Substitutions in a minibinder against a Paenibacillus acetyltransferase

The target is an N-acetylglutamate synthase-like GNAT family acetyltransferase from Paenibacillus: MKDFQVELWLREARMEDSVLVTKLIRESFQAQAQQLGLTEAEYPHYVAFEREKDSRERIIDTTVVVLYHLSNVPIGTIGYYAEGNNGIIERLAILPAYRGRSYGKELLQSAENDLFAVHDCQTVSISIAACFEKLQRYYESMKYVAIEKKKYPSLPFEVLHMQKTLDSWRRFYE

The starting design is a 65-residue minibinder: MGRAQYEVLRALRAADVEVDNEYFRGPDADIHLLTAETREGPRLYVFYYRRGADPDDEEAFVFPL

Predicted structure:
């Protein structure tokens, strides 16, 4: 008898997952690249154009997690690391067919728990294209607060930096 | 995350123990598995959380591998 059914499975990526991670990121960010009018030739370092080499480097240097639906269908990924007392979350990706089901929340909470509880971070930061108001509201619902908008020479759009505090994480999580 | 899992994770990370983390969500419970390569050999930690229960009412187990 099987008493425990797996709805979601999260595990840390290994080197053999680099192709999978690359695919999840490229597919998940495709619509954002199109909305911003970006091509890989002009902006090869924009997140939607991640290469397998980039995924391998992140798996070695940071923490990358893969989310599976049921037992074996990969549907998303997240990356994160600590810089002193500040955690950085990046590359939160959910395949389009699986959006709107709070699966991104599971990945985000997993990263936040590790950063706040284990790495002793006081803050956790994310960044998004400032023009994506719906995405900003999503992160605000997760208790992230907009800190600043900044224009980078390498990107043709303003970046909105958002941050969540340890205090907010404790209250929200509890 | 309940208190037992929190304390184990912090202790393992402070001791520079290699940890492999897995999380399983089901309809009635969540399960966290930690595989750690401790000085005394490999260990499996299991933390079980019933849906809707207080996280600090977790059930925690450790097994040598």
């Amino acid at each position: 008898m099987k008493d425990f059914q797996v709805e979601l499975w999260l595990r840390e990526a290994r080197m053999e997952d680099s192709v999978l991670v690359t695919k999840l990121i490229r597919e998940s960010f495709q619509a954002q690249a199109q909305q911003l009018g970006l091509t890989e030739a002009e902006y090869p370092h924009y997140v939607a154009f991640e290469r397998e080499k980039d995924s391998r480097e992140r798996i070695i240097d940071t923490t990358v997690v893969v989310l599976y639906h049921l037992s074996n269908v990969p549907i998303g990924t997240i990356g994160y690391y600590a810089e002193g007392n500040n955690g950085i979350i990046e590359r939160l990706a959910i395949l389009p067919a699986y959006r709107g089901r709070s699966y991104g929340k599971e990945l985000l909470q997993s990263a936040e728990n590790d950063l706040f509880a284990v790495h002793d971070c006081q803050t956790v930061s994310i960044s998004i294209a400032a023009c994506f108001e719906k995405l900003q509201r999503y992160y605000e619902s997760m208790k992230y607060v907009a800190i600043e908008k900044k224009k980078y020479p390498s990107l043709p759009f303003e970046v909105l930096h958002m941050q969540k505090t340890l205090d907010s994480w404790r209250r929200f999580y509890e | 995350m309940g208190r037992a899992q929190y304390e184990v994770l912090r202790a393992l990370r402070a001791a520079d123990v290699e940890v492999d983390n897995e999380y399983f969500r089901g309809p009635d419970a969540d399960i966290h598995l930690l595989t750690a390569e401790t000085r005394e050999g490999p260990r499996l930690y299991v933390f079980y959380y019933r849906r809707g229960a207080d996280p600090d009412d977790e059930e925690a187990f450790v097994f040598p591998l």

The binder's first strand pairs with a target strand through backbone hydrogen bonds to E7, L8 and L10, while neighboring binder side chains rest on target F4, V6 and W9. The binder's first helix lies against a target helix at A117 and V118. All structures and binding outcomes here are computed predictions, not measurements. Each mutant is compared with its parent, the best design up to that point.

1. E22T/R25Y/G26D/I31D alters the binder's first two strands and the loop between them. In the parent, E22 hydrogen-bonds to target W9, R25 forms salt bridges with target E7 and E106, G26 makes only glancing contact, and I31 rests on target F4. Predicted binding is greatly reduced, and no reliable complex emerges. Removing arginine and adding acids near target glutamates may contribute, but the four effects cannot be separated.

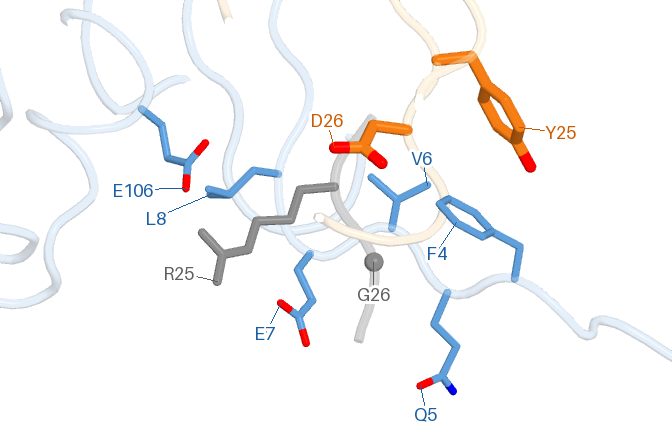
R25Y/G26D overlaid on the parent's pose, with old side chains gray, new ones orange, and target residues including F4, E7 and E106 blue. Dashes in these pictures mark polar contacts in a single prediction; the text goes by what most predictions agree on, which may be fewer bonds.

2. P27G replaces a loop proline that lies against target Q5 and E7. The mutant ranks worse. Glycine only grazes Q5, and binder E22 loses its hydrogen bond to target W9. Proline probably supplies both contact surface and stiffness to the loop.

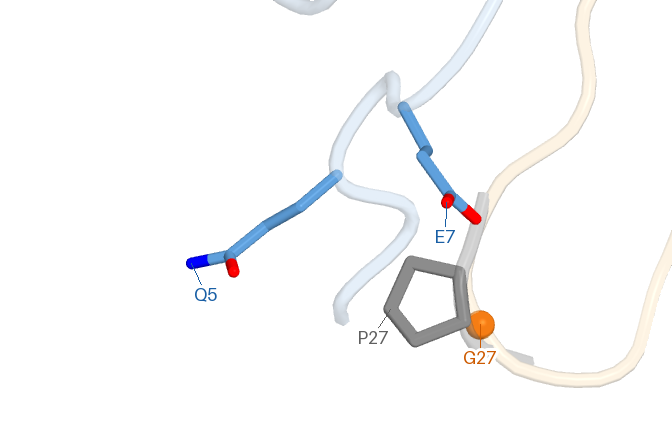
P27G beside target Q5 and E7.

3. I31P changes the second-strand isoleucine that contacts target F4. The calculation strongly disfavors it and cannot place the binder with confidence. Proline lacks a backbone amide hydrogen and may distort this strand.

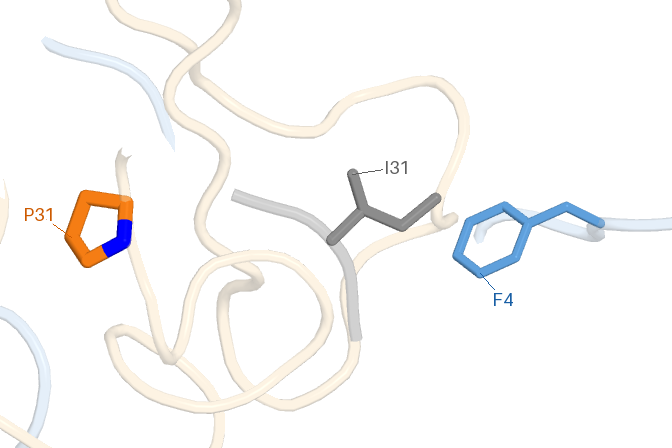
I31P near target F4, overlaid on the parent's pose.

4. R13E reverses the charge of a first-helix residue resting on target V118. The substitution is predicted to be very harmful, leaving no dependable binding mode. Repulsion from nearby target D114 is one plausible cause.

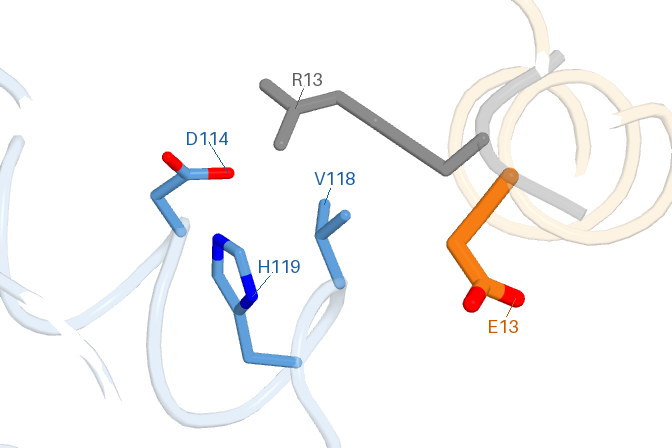
R13E with target D114, V118 and H119.

5. I31T puts a smaller, polar side chain in place of the isoleucine on target F4. Predicted binding is reduced. Threonine makes no lasting contact, binder F24 loses its packing against F4, and binder P27 loses its own against target Q5 and E7. Isoleucine's nonpolar bulk appears to support this whole corner.

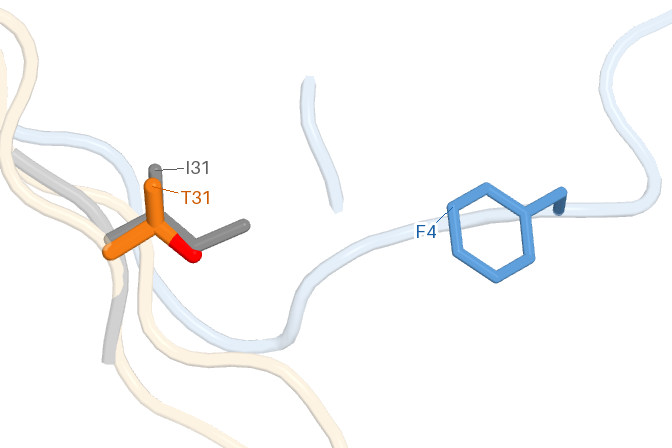
I31T beside target F4.

6. E22F exchanges the first-strand glutamate, hydrogen-bonded to target W9, for an aromatic residue. The mutant ranks far worse, and its position on the target is uncertain. Phenylalanine cannot preserve that bond, which suggests that a polar partner matters here despite tryptophan's hydrophobic character.

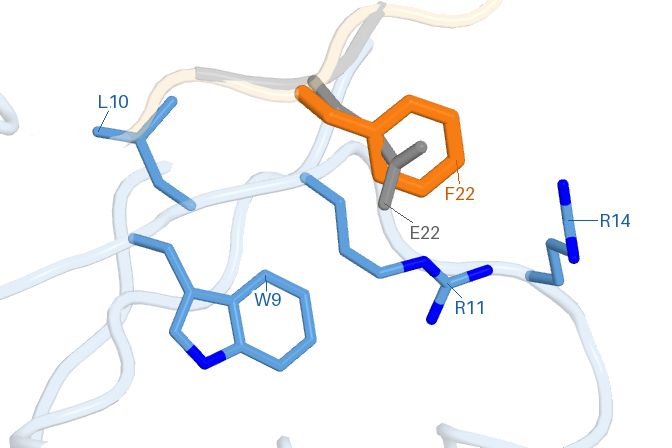
E22F with target W9, L10, R11 and R14.

7. E22R gives the same partner of target W9 a positive charge. Predicted binding is sharply reduced, with no credible docked arrangement. Arginine is a poor hydrogen-bond acceptor and is probably repelled by target R11 and R14.

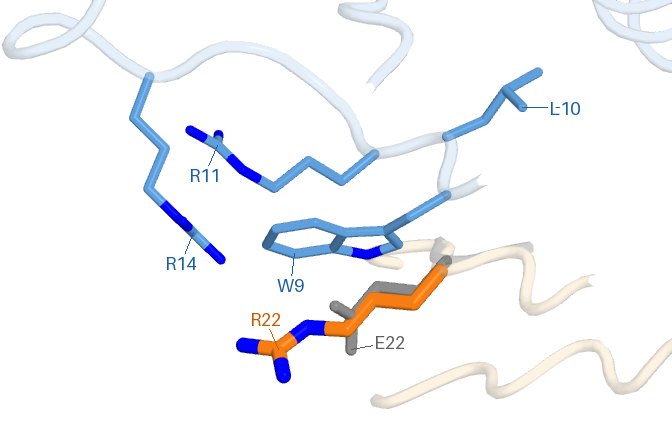
E22R overlaid on the parent's pose near target W9, R11 and R14.

8. M1I/E22L/Y23F/I31P changes four contact residues. Binder M1 touches target N113 and A117, E22 bonds to target W9, Y23 pairs with target L10 and bonds to E106, and I31 meets target F4. The combination is strongly disfavored by the calculation and yields no trustworthy complex. I31P alone has a similar effect, so little can be inferred about the others.

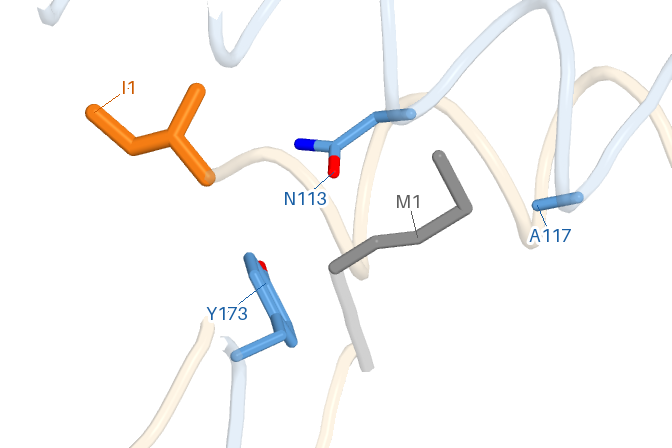
M1I overlaid on the parent's pose near target N113, A117 and Y173.

9. L9K/D20N/N21Q/E22D alters the first helix and first strand. In the parent, L9 rests on target V118, D20 forms a salt bridge with target R14, N21 only brushes target L10 to E12, and E22 bonds to target W9. Predicted binding is improved, and this mutant becomes the parent. K9 keeps the V118 contact and adds a salt bridge to target D114. Q21 pairs with the backbone of target E12 and hydrogen-bonds to target Y80, while D22 both bonds to and packs against W9. N20 gives up the salt bridge, and some packing by binder M1, R13 and Y23 is lost. Longer strand pairing may outweigh these losses, although this mutant does not isolate any one substitution.

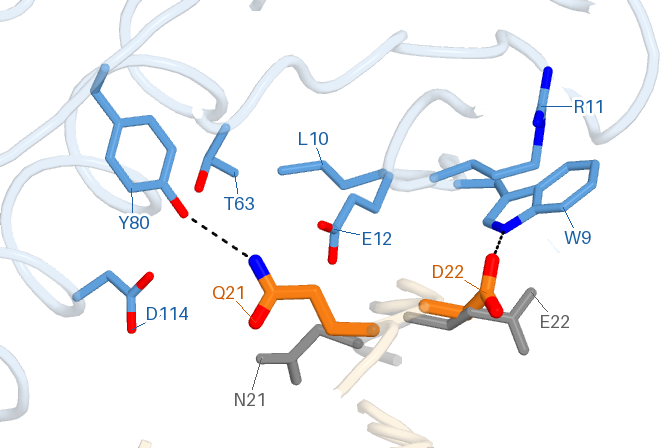
N21Q/E22D with target residues including W9, E12 and Y80.

10. F24L substitutes an aliphatic side chain for the first-strand ring that covers target F4, V6 and W9. Predicted binding is essentially unchanged, and the parent keeps F24. Leucine reaches the same residues, suggesting that nonpolar bulk matters more here than aromaticity.

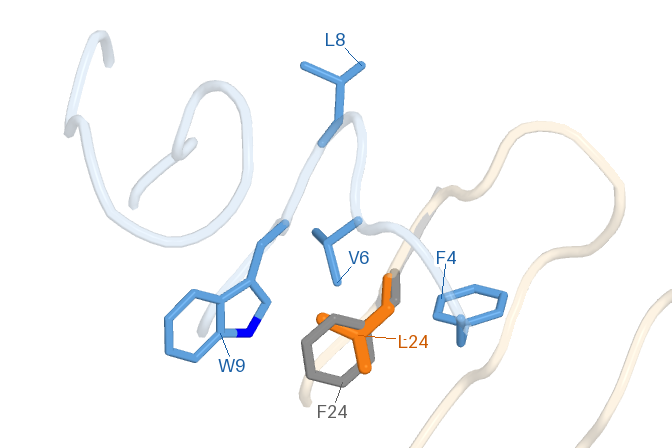
F24L with target F4, V6, L8 and W9.

11. F24D places a carboxylate where phenylalanine meets target F4, V6 and W9. The mutant ranks far worse and cannot be reliably positioned. A short, charged side chain would probably fill this hydrophobic patch poorly and be costly to remove from water.

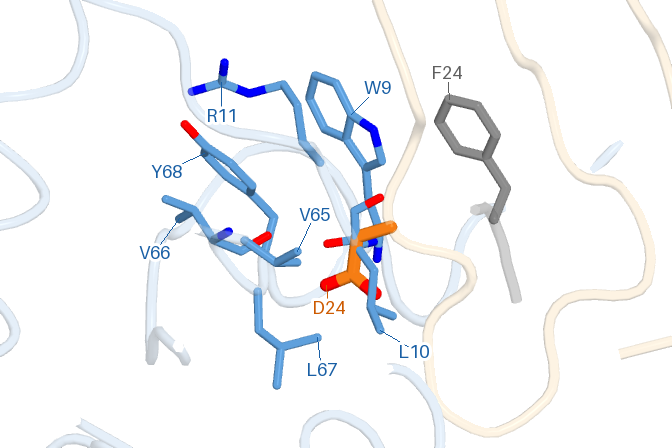
F24D overlaid on the parent's pose, with target residues including W9, L10 and Y68.

12. P27S introduces serine at the loop position packed against target Q5 and E7. It is predicted to be harmful. S27 makes a backbone hydrogen bond with Q5, but the packing disappears. As with glycine, losing the rigid ring seems the likely cost, and the new bond does not appear to repay it.

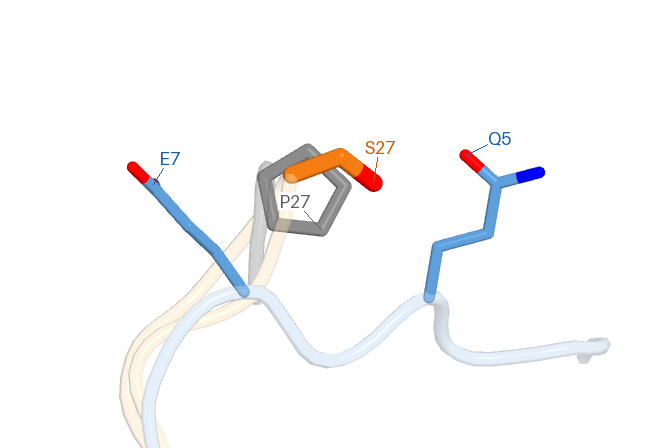
P27S beside target Q5 and E7.

13. K9A shortens the helix lysine that bridges to target D114 and touches V118. The substitution is predicted to be harmless but brings no clear gain, so K9 stays. Alanine retains the V118 contact without the salt bridge, implying that this charge pair contributes little.

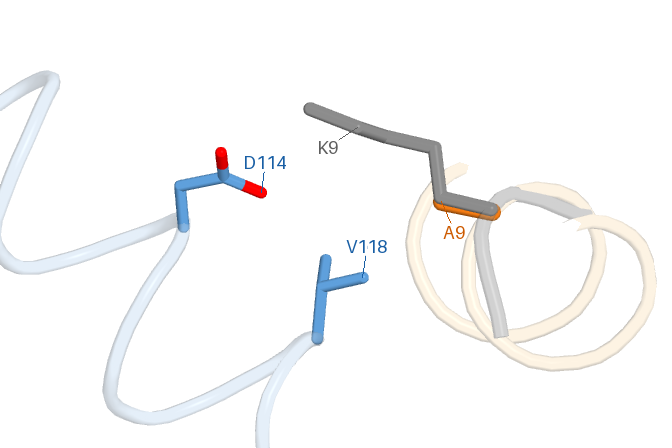
K9A with target D114 and V118.

14. Y6R replaces the first-helix tyrosine lying on target A117. The calculation favors this mutant, which becomes the parent. Arginine also lies on A117, so the contacts do not explain the gain. Its positive charge might suit a region containing target D114 and D120.

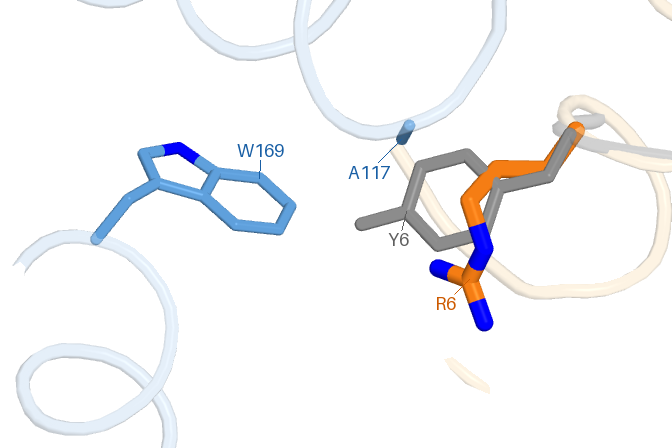
Y6R with target A117 and W169.

15. M1F changes the binder's N-terminal methionine, which now touches target N113 and V118. Predicted binding is greatly reduced. Phenylalanine touches the same residues, leaving the cause unclear, though a rigid ring may fit less easily than a flexible chain.

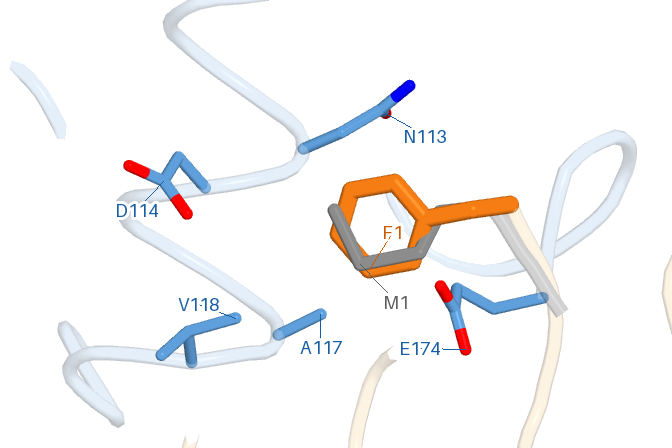
M1F with target residues including N113, A117 and V118.

16. D22E restores the starting glutamate in place of the aspartate hydrogen-bonded to target W9. The mutant ranks worse, even though glutamate keeps that bond and adds packing against target R11. With charge held constant, the shorter side chain seems to fit better, which suggests that E22D contributes to the gain in mutant 9.

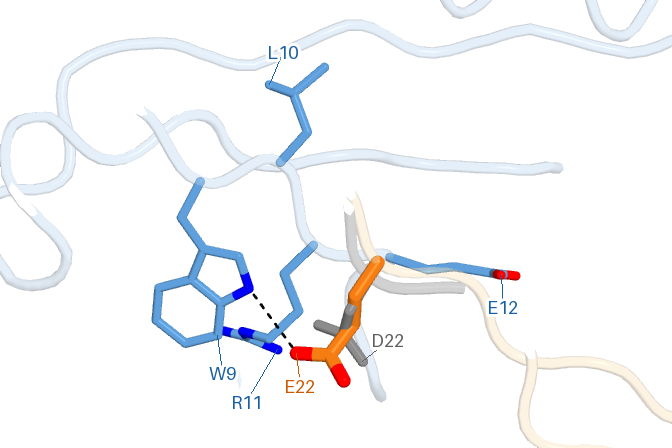
D22E with target W9, L10, R11 and E12.

17. K9F/R13P/F24H/G26N spans the first helix, first strand and following loop. In the parent, K9 contacts target D114 and V118, R13 now bonds to and rests on target H119, F24 covers target F4, V6 and W9, and G26 skims the surface. The set is predicted to be very harmful, and no well-defined complex results. Proline may disrupt the helix and histidine may be too polar for the hydrophobic patch, but neither is tested alone.

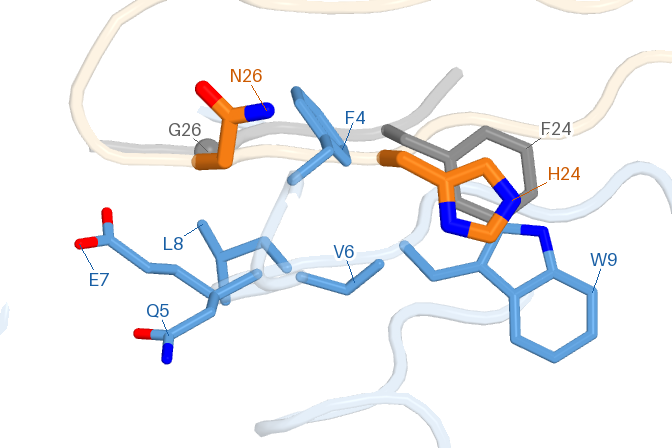
F24H/G26N overlaid on the parent's pose, with target residues including F4, V6 and W9.

The best design is mutant 14, which carries Y6R/L9K/D20N/N21Q/E22D and ranks far better than the starting design: MGRAQREVKRALRAADVEVNQDYFRGPDADIHLLTAETREGPRLYVFYYRRGADPDDEEAFVFPL

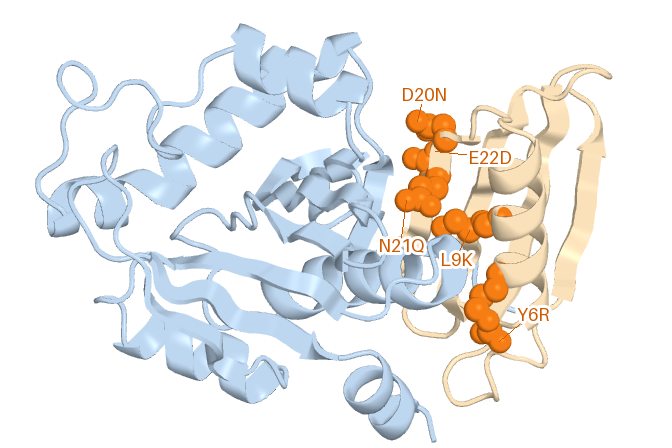
The final complex, with the target pale blue, the binder pale orange, and side chains that differ from the start as orange spheres.

The predictions favor a binder that pairs with the target's strand, using the backbone of binder Q21, Y23 and R25 to meet target E12, L10, L8 and E7, with R25 also bridging to target E106. At binder position 22 they favor a short acid bonded to target W9: aspartate ranks above glutamate, while phenylalanine and arginine are strongly disfavored. The patch formed by target F4, V6 and W9 calls for nonpolar bulk, with phenylalanine or leucine at binder position 24 and isoleucine at 31, and the intervening loop does best with proline at 27.

Against the target helix, the predictions favor methionine at binder position 1 and arginine at 6 and 13, alongside the salt bridge from binder R10 to target D120. Position 9 accepts lysine or alanine. The calculations argue against an acid at 13 or 24, phenylalanine at 1, glycine or serine at 27, and proline or threonine at 31.